Researcher: The target is a helix-turn-helix DNA binding domain protein from Caudoviricetes.

Target sequence: MERRFLLQELRNEVWDIWVPPSQLHGLPESADSVDELREAIEKFANRQTWQWWRHFRIVTKDGGRVERWKTKPGRAVKIRRKS

Starting nanobody: QVQLVESGGGLVQAGGSLRLSCAASGRTSSIHAIGWFRQAQGKEREFVATIFFFINFTYYTNSVKGRFTISRDDATNTVYLQMNSLKPEDTAIYYCAAIVKPKDIVVDDERSYKYWGQGTQVTVSS

Modelled complex:
Amino acid sequence: MERRFLLQELRNEVWDIWVPPSQLHGLPESADSVDELREAIEKFANRQTWQWWRHFRIVTKDGGRVERWKTKPGRAVKIRRKS
Amino acid sequence: QVQLVESGGGLVQAGGSLRLSCAASGRTSSIHAIGWFRQAQGKEREFVATIFFFINFTYYTNSVKGRFTISRDDATNTVYLQMNSLKPEDTAIYYCAAIVKPKDIVVDDERSYKYWGQGTQVTVSS
């Protein structure tokens, strides 16, 4: 029912607008583990047809940032946070 | 400093249509987006749809895609939610809400919305 982690996709980088990922691409909106969401992102990259980077983040239900990711067809890359 | 007033709720048969209005007043130039949430009796309030004013972007929850259309009239500072093919499951109090924060907007998260209207009841009978 209520999950510990959310997956969000960046919709507009200038305004920093995040949305739930499209269910048409088989991406879950939430999971009970970060590993489940990592796997989903990696599987999505293998289905992605658009050549430009798509950006995702994994957050806790209360809004804490856990991880950032970017994808291209066949590539999923975890973005290392820097201050 | 922003006031939002919903109107247009009512009773309608399943398969019918209804148009909700959200009229904004006050410091409306600070509004980045207006969205709709709904709350059925005994349930948590849930996201329905949002329209952004400075970019060409609308976003809908999956259960309303293809049936609901969000639009705006800048001359009157009013946002509309056209609801077609209504189902009993759409029965709820509908709230409009405004985003005024400059960054880190999560479209379906109530915490992104600072100002809220009073709600208007929509009841869909079978």

Modeller: All structures and binding outcomes here are computed predictions, not measurements.

Researcher: Claim: the H32V+K103R nanobody and the starting one bind about equally. True or false?

Modeller: True, about equally in the predictions, so the start remains the baseline. In CDR1, valine rests against target Trp15, as histidine did. In CDR3, arginine keeps lysine's charge and only grazes target Trp15 and Asp16, now also Val14. Binder Ile55 shifts its packing from target Asn12 to Trp15.

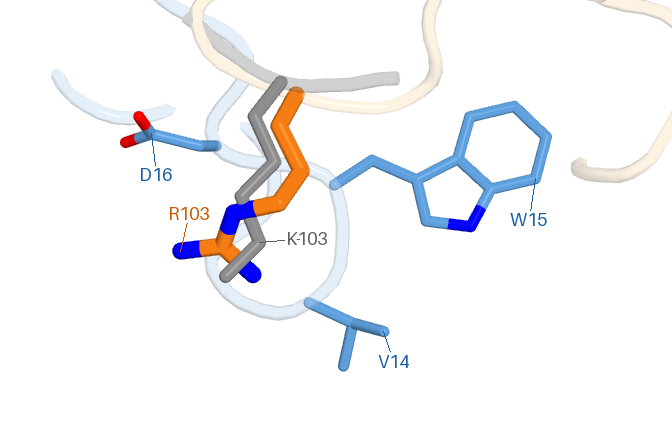
K103R beside target Val14, Trp15 and Asp16, with the old side chain gray, the new orange and target residues blue. These views use one predicted model apiece and draw its polar contacts as dashes; the discussion ignores those that don't recur across predictions.

Researcher: Could you tell me whether D104N+D108N makes a weaker binder?

Modeller: Not weaker; predicted stronger, in fact, and it becomes the baseline. Both CDR3 aspartates sat near like charges, Asp104 by target Asp16 and Asp108 by target Glu29. Asn104 gives up salt bridges to target Arg57 and Arg65 and backbone pairing with Asp16, but hydrogen-bonds to Asp16 and Arg57. Asn108 still meets target Pro20. Relieved repulsion may outweigh the losses, though neither mutation is tested alone.

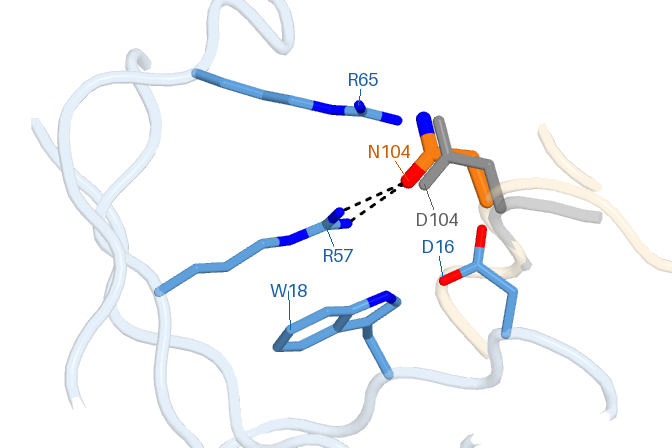
D104N with target Asp16, Trp18, Arg57 and Arg65.

Researcher: Should I expect N108Y to leave binding intact, or change it?

Modeller: Expect a change for the worse. Tyrosine keeps the packing against target Pro20 and adds a hydrogen bond to target Gln8, so the contacts don't explain the decline. Asn108 stays.

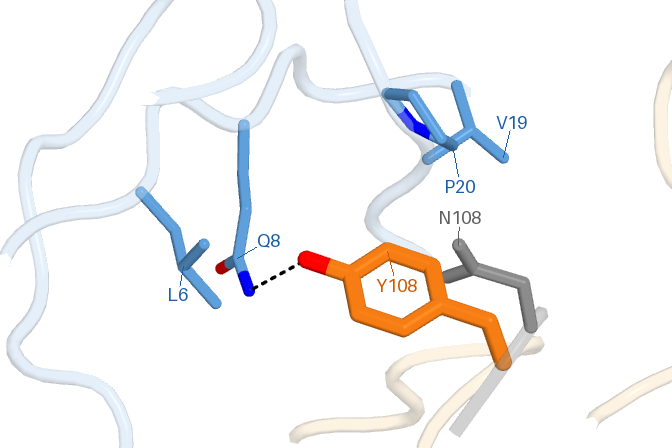
N108Y with target Leu6, Gln8, Val19 and Pro20.

Researcher: Summarise the binding consequence of P102L+N108R.

Modeller: Reduced predicted binding, so neither is kept. In the baseline's CDR3, Pro102 brushes target Trp15 and Asn108 lies against target Pro20. This design cannot be placed reliably on the target, leaving the cause unclear.

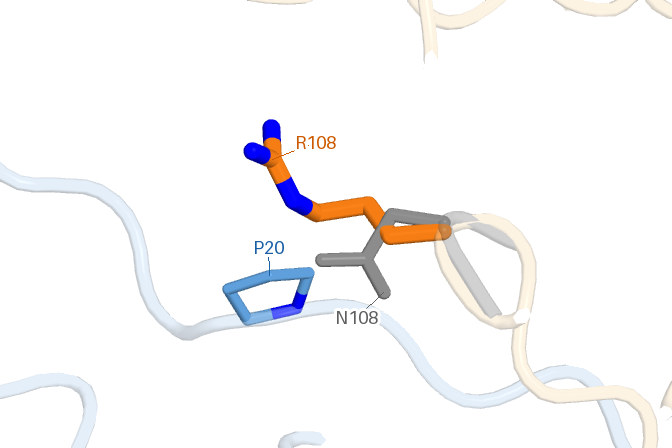
N108R with target Pro20.

Researcher: Claim: P102K+N104Y binds about as well as the baseline. True or false?

Modeller: False; it is predicted to bind worse and is dropped. Lys102 makes fuller contact with target Trp15 than proline did. Tyr104 keeps the backbone hydrogen bond to target Asp16 but loses the bond to target Arg57. A bulky ring may suit that polar spot less than a small amide.

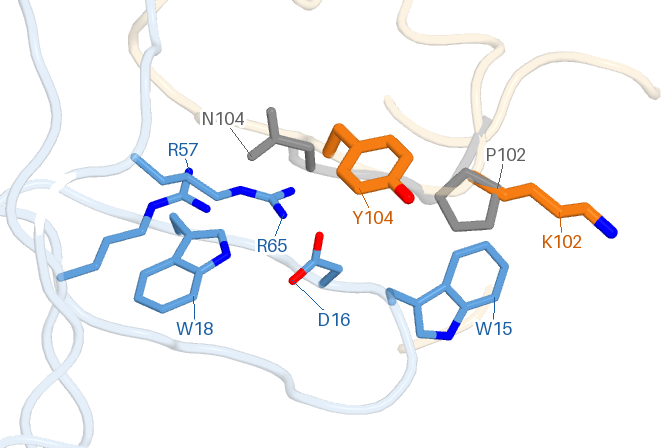
P102K+N104Y with target Trp15, Asp16, Trp18, Arg57 and Arg65.

Researcher: I wonder whether K103R alone weakens the binder.

Modeller: Not weaker, just about equivalent as modelled, so Lys103 stays. Either positive side chain only skims target Trp15 and Asp16, which may be why the swap matters little.

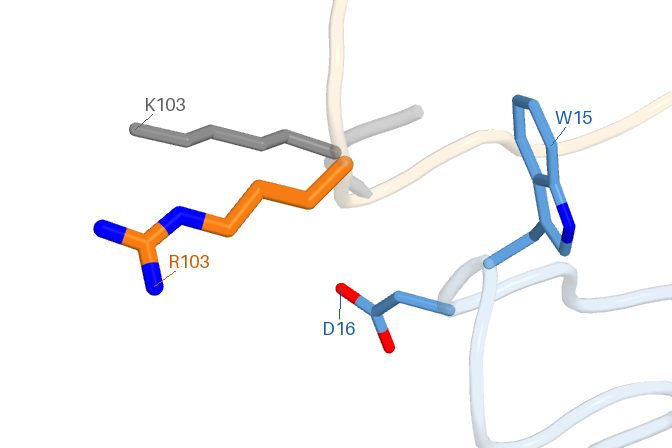
K103R with target Trp15 and Asp16.

Researcher: Should F52L+R111H leave binding intact, or change it?

Modeller: Change it, for the worse, the prediction says; the baseline holds. In CDR2, leucine preserves phenylalanine's contact with target Ile17. In CDR3, Arg111 lay against target Asp62 and hydrogen-bonded to the backbones of Lys61 and Asp62, whereas histidine makes no lasting contact. It probably lacks the reach, though the smaller Leu52 could also contribute.

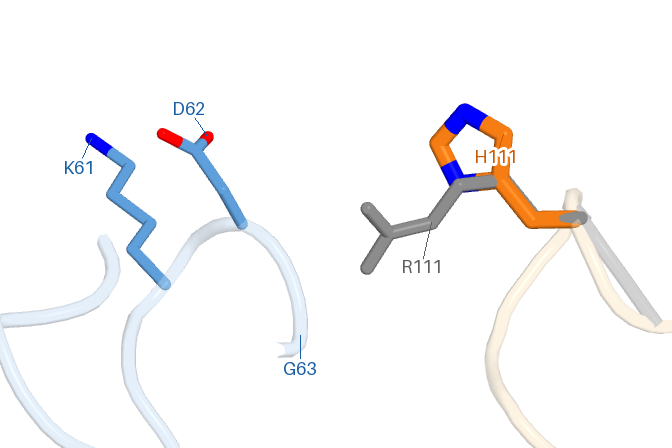
R111H with target Lys61, Asp62 and Gly63.

Researcher: Summarise what P102R does to binding.

Modeller: Enhanced predicted binding, making this the baseline. Arginine, like proline, only brushes target Trp15, so the contacts don't account for the gain. Added positive charge or a freer loop backbone might help.

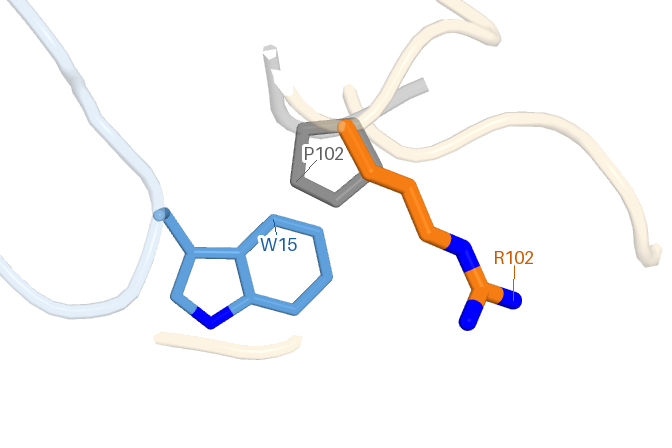
P102R with target Trp15.

Researcher: Claim: F57Y+Y59Q and the baseline bind about equally. True or false?

Modeller: False; modelled binding is worse, and both CDR2 mutations are discarded. Binder Phe57 lay against target Arg11 and Ile17, while tyrosine meets Arg11 and Val19. Tyr59 covered target Val19 and Pro20, but glutamine scarcely reaches Val19. Losing a ring over that nonpolar patch is a plausible cost.

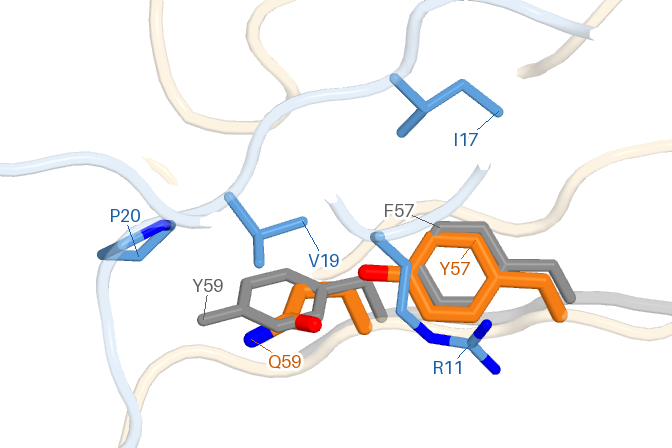
F57Y+Y59Q with target Arg11, Ile17, Val19 and Pro20.

Researcher: Might F57R make this a weaker binder?

Modeller: Yes, weaker by prediction, so Phe57 stays. Its packing against target Arg11 and Ile17 gives way to no stable contact, and binder Tyr59 loses target Pro20. A positive charge probably fits poorly beside another arginine and a hydrophobic side chain.

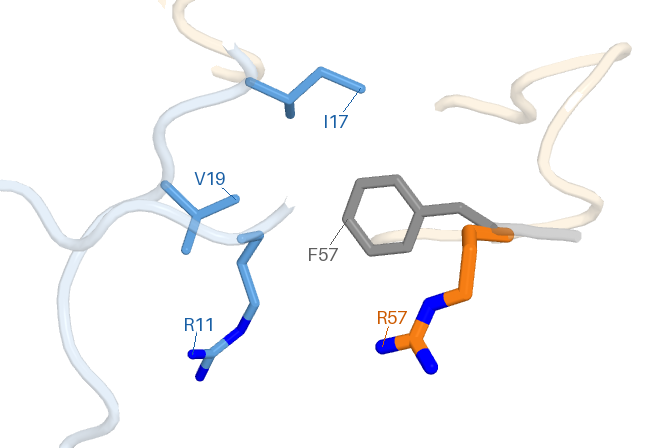
F57R with target Arg11, Ile17 and Val19.

Researcher: Should I expect F52R+Y59L to preserve binding, or change it?

Modeller: Expect a large change for the worse; neither is kept. The replaced rings covered target Ile17, Val19 and Pro20. No dependable bound arrangement emerges, so disruption of that hydrophobic packing is only an inference.

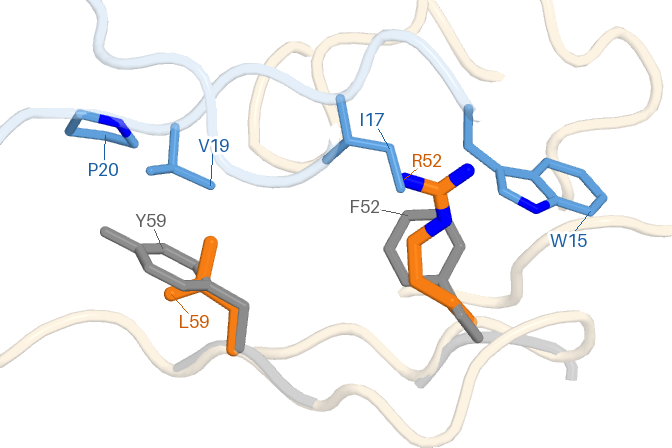
F52R+Y59L laid onto the earlier design's pose, with target Trp15, Ile17, Val19 and Pro20.

Researcher: Sum up the effect of F52N+N104S.

Modeller: Greatly reduced predicted binding, leaving the baseline unchanged. Small, polar Asn52 hardly reaches target Ile17, where phenylalanine packed. Ser104 retains the backbone hydrogen bond to target Asp16 but loses the bond to target Arg57. Either loss could matter.

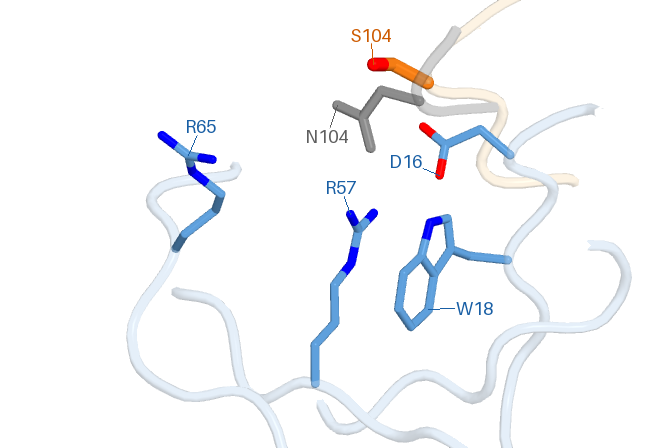
N104S with target Asp16, Trp18, Arg57 and Arg65.

Researcher: Claim: F57V+N104G roughly matches the baseline. True or false?

Modeller: False; computed binding is far worse, and the design is dropped. Valine removes the ring that met target Arg11 and Ile17, while glycine removes the amide near target Arg57 and may loosen CDR3. The design's placement is too uncertain to describe new contacts.

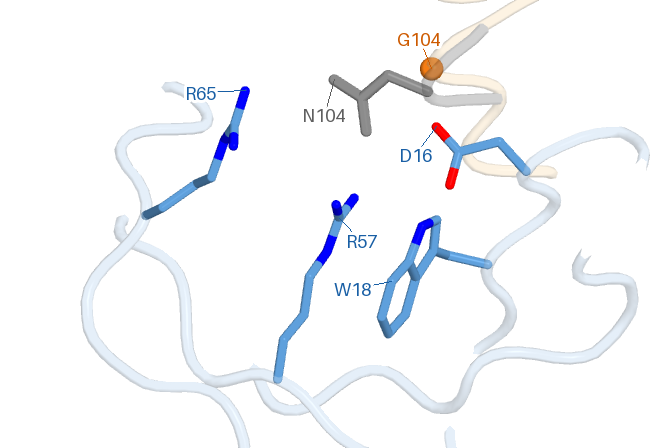
N104G with target Asp16, Trp18, Arg57 and Arg65.

Researcher: Can you tell me whether F54I+V106T weakens binding?

Modeller: Yes, it is predicted weaker, so the baseline stands. In CDR2, Ile54 meets target Trp15, as phenylalanine did. In CDR3, threonine trades valine's packing against target Gln8 for a hydrogen bond to target Arg57. That polar bond may not repay the lost packing, but the mutations' effects can't be separated.

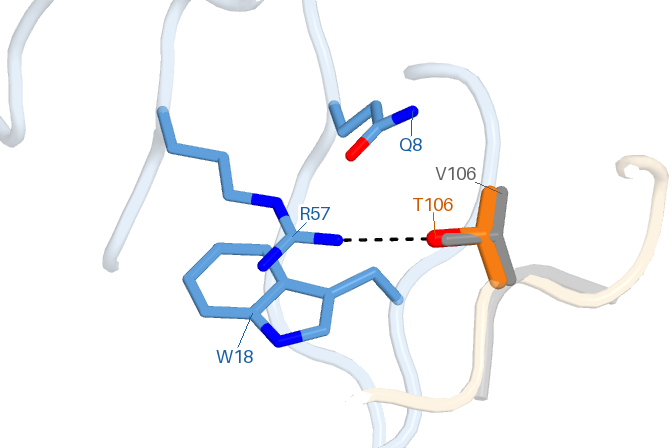
V106T with target Gln8, Trp18 and Arg57.

Researcher: Would H32V+F54V leave binding intact, or change it?

Modeller: Change it, for the better, as modelled, and this becomes the baseline. Val54 keeps phenylalanine's contact with target Trp15, while Val32 only grazes the ring that histidine lay against. Smaller side chains may accommodate that tryptophan better together. H32V appeared earlier in a neutral pair, but F54V is never tested alone.

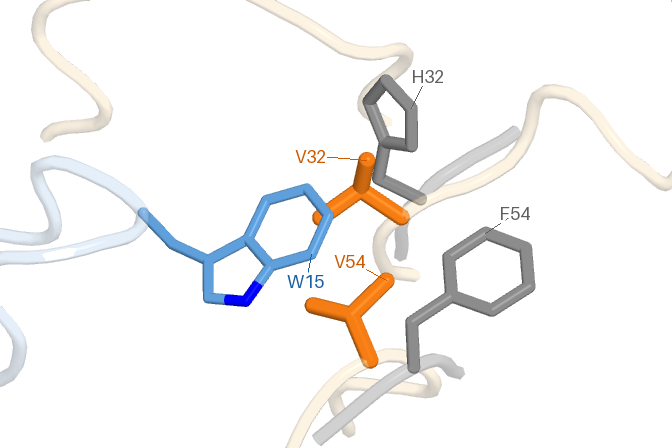
H32V+F54V with target Trp15.

Researcher: Summarise the binding consequence of N104H.

Modeller: Reduced predicted binding, so Asn104 stays. Histidine pairs backbones with target Trp15 and both touches and hydrogen-bonds to Asp16. Binder Val32 and Lys103 gain packing against Trp15, and Lys103 bonds to target Val14's backbone. Yet the bond to target Arg57 disappears, as with tyrosine and serine, suggesting it matters more than these additions.

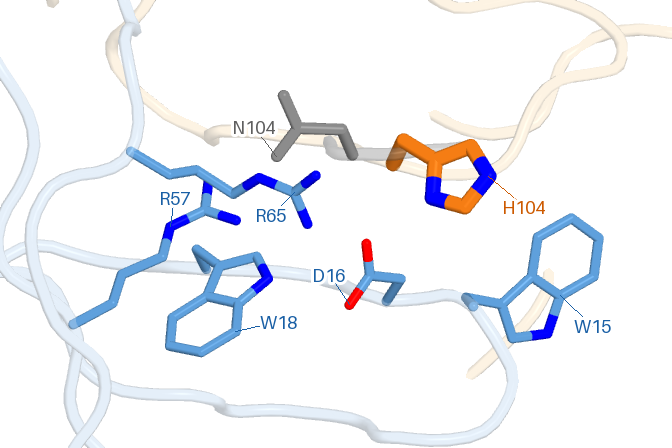
N104H with target Trp15, Asp16, Trp18, Arg57 and Arg65.

Researcher: Which design is best overall?

Modeller: H32V+F54V+P102R+D104N+D108N. It is predicted to bind far better than the start, with moderate confidence in its interface.

Its sequence: QVQLVESGGGLVQAGGSLRLSCAASGRTSSIVAIGWFRQAQGKEREFVATIFFVINFTYYTNSVKGRFTISRDDATNTVYLQMNSLKPEDTAIYYCAAIVKRKNIVVNDERSYKYWGQGTQVTVSS

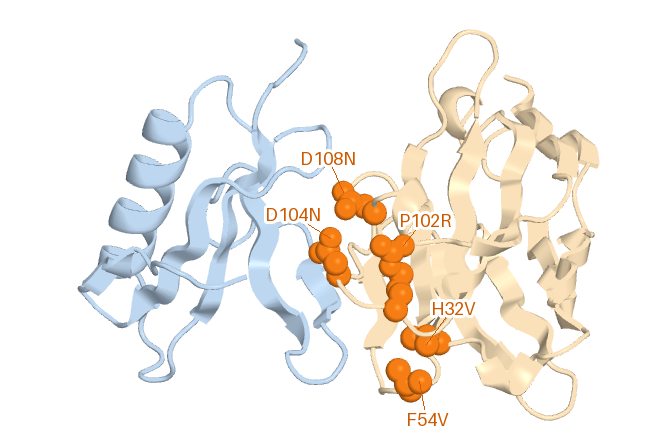
The final complex, target pale blue and binder pale orange, with side chains that differ from the start as orange spheres.

Researcher: What does this target want from a binder?

Modeller: The predictions favor a CDR3 that pairs with the target's strand, with the backbones of binder Ile105 and Val107 bonding to target Trp18, and Ile105 also to Asp16. They favor aromatic CDR2 side chains at 52, 57 and 59 over target Ile17, Arg11, Val19 and Pro20, and compact valines at 32 and 54, taken together, near target Trp15.

Neutral asparagines at binder 104 and 108 are preferred as a pair to aspartates, with Asn104 bonding to target Arg57. Arg102 helps for unclear reasons. The best design also keeps Val106 against target Gln8, Arg111 reaching the target's Lys61 and Asp62 backbone, and framework Asn62 bonded to target Gln23.

The predictions argue against acids facing target Asp16 and Glu29, charged or small replacements for those three aromatic rings, and bulky residues at 104 or 108, even when they add hydrogen bonds.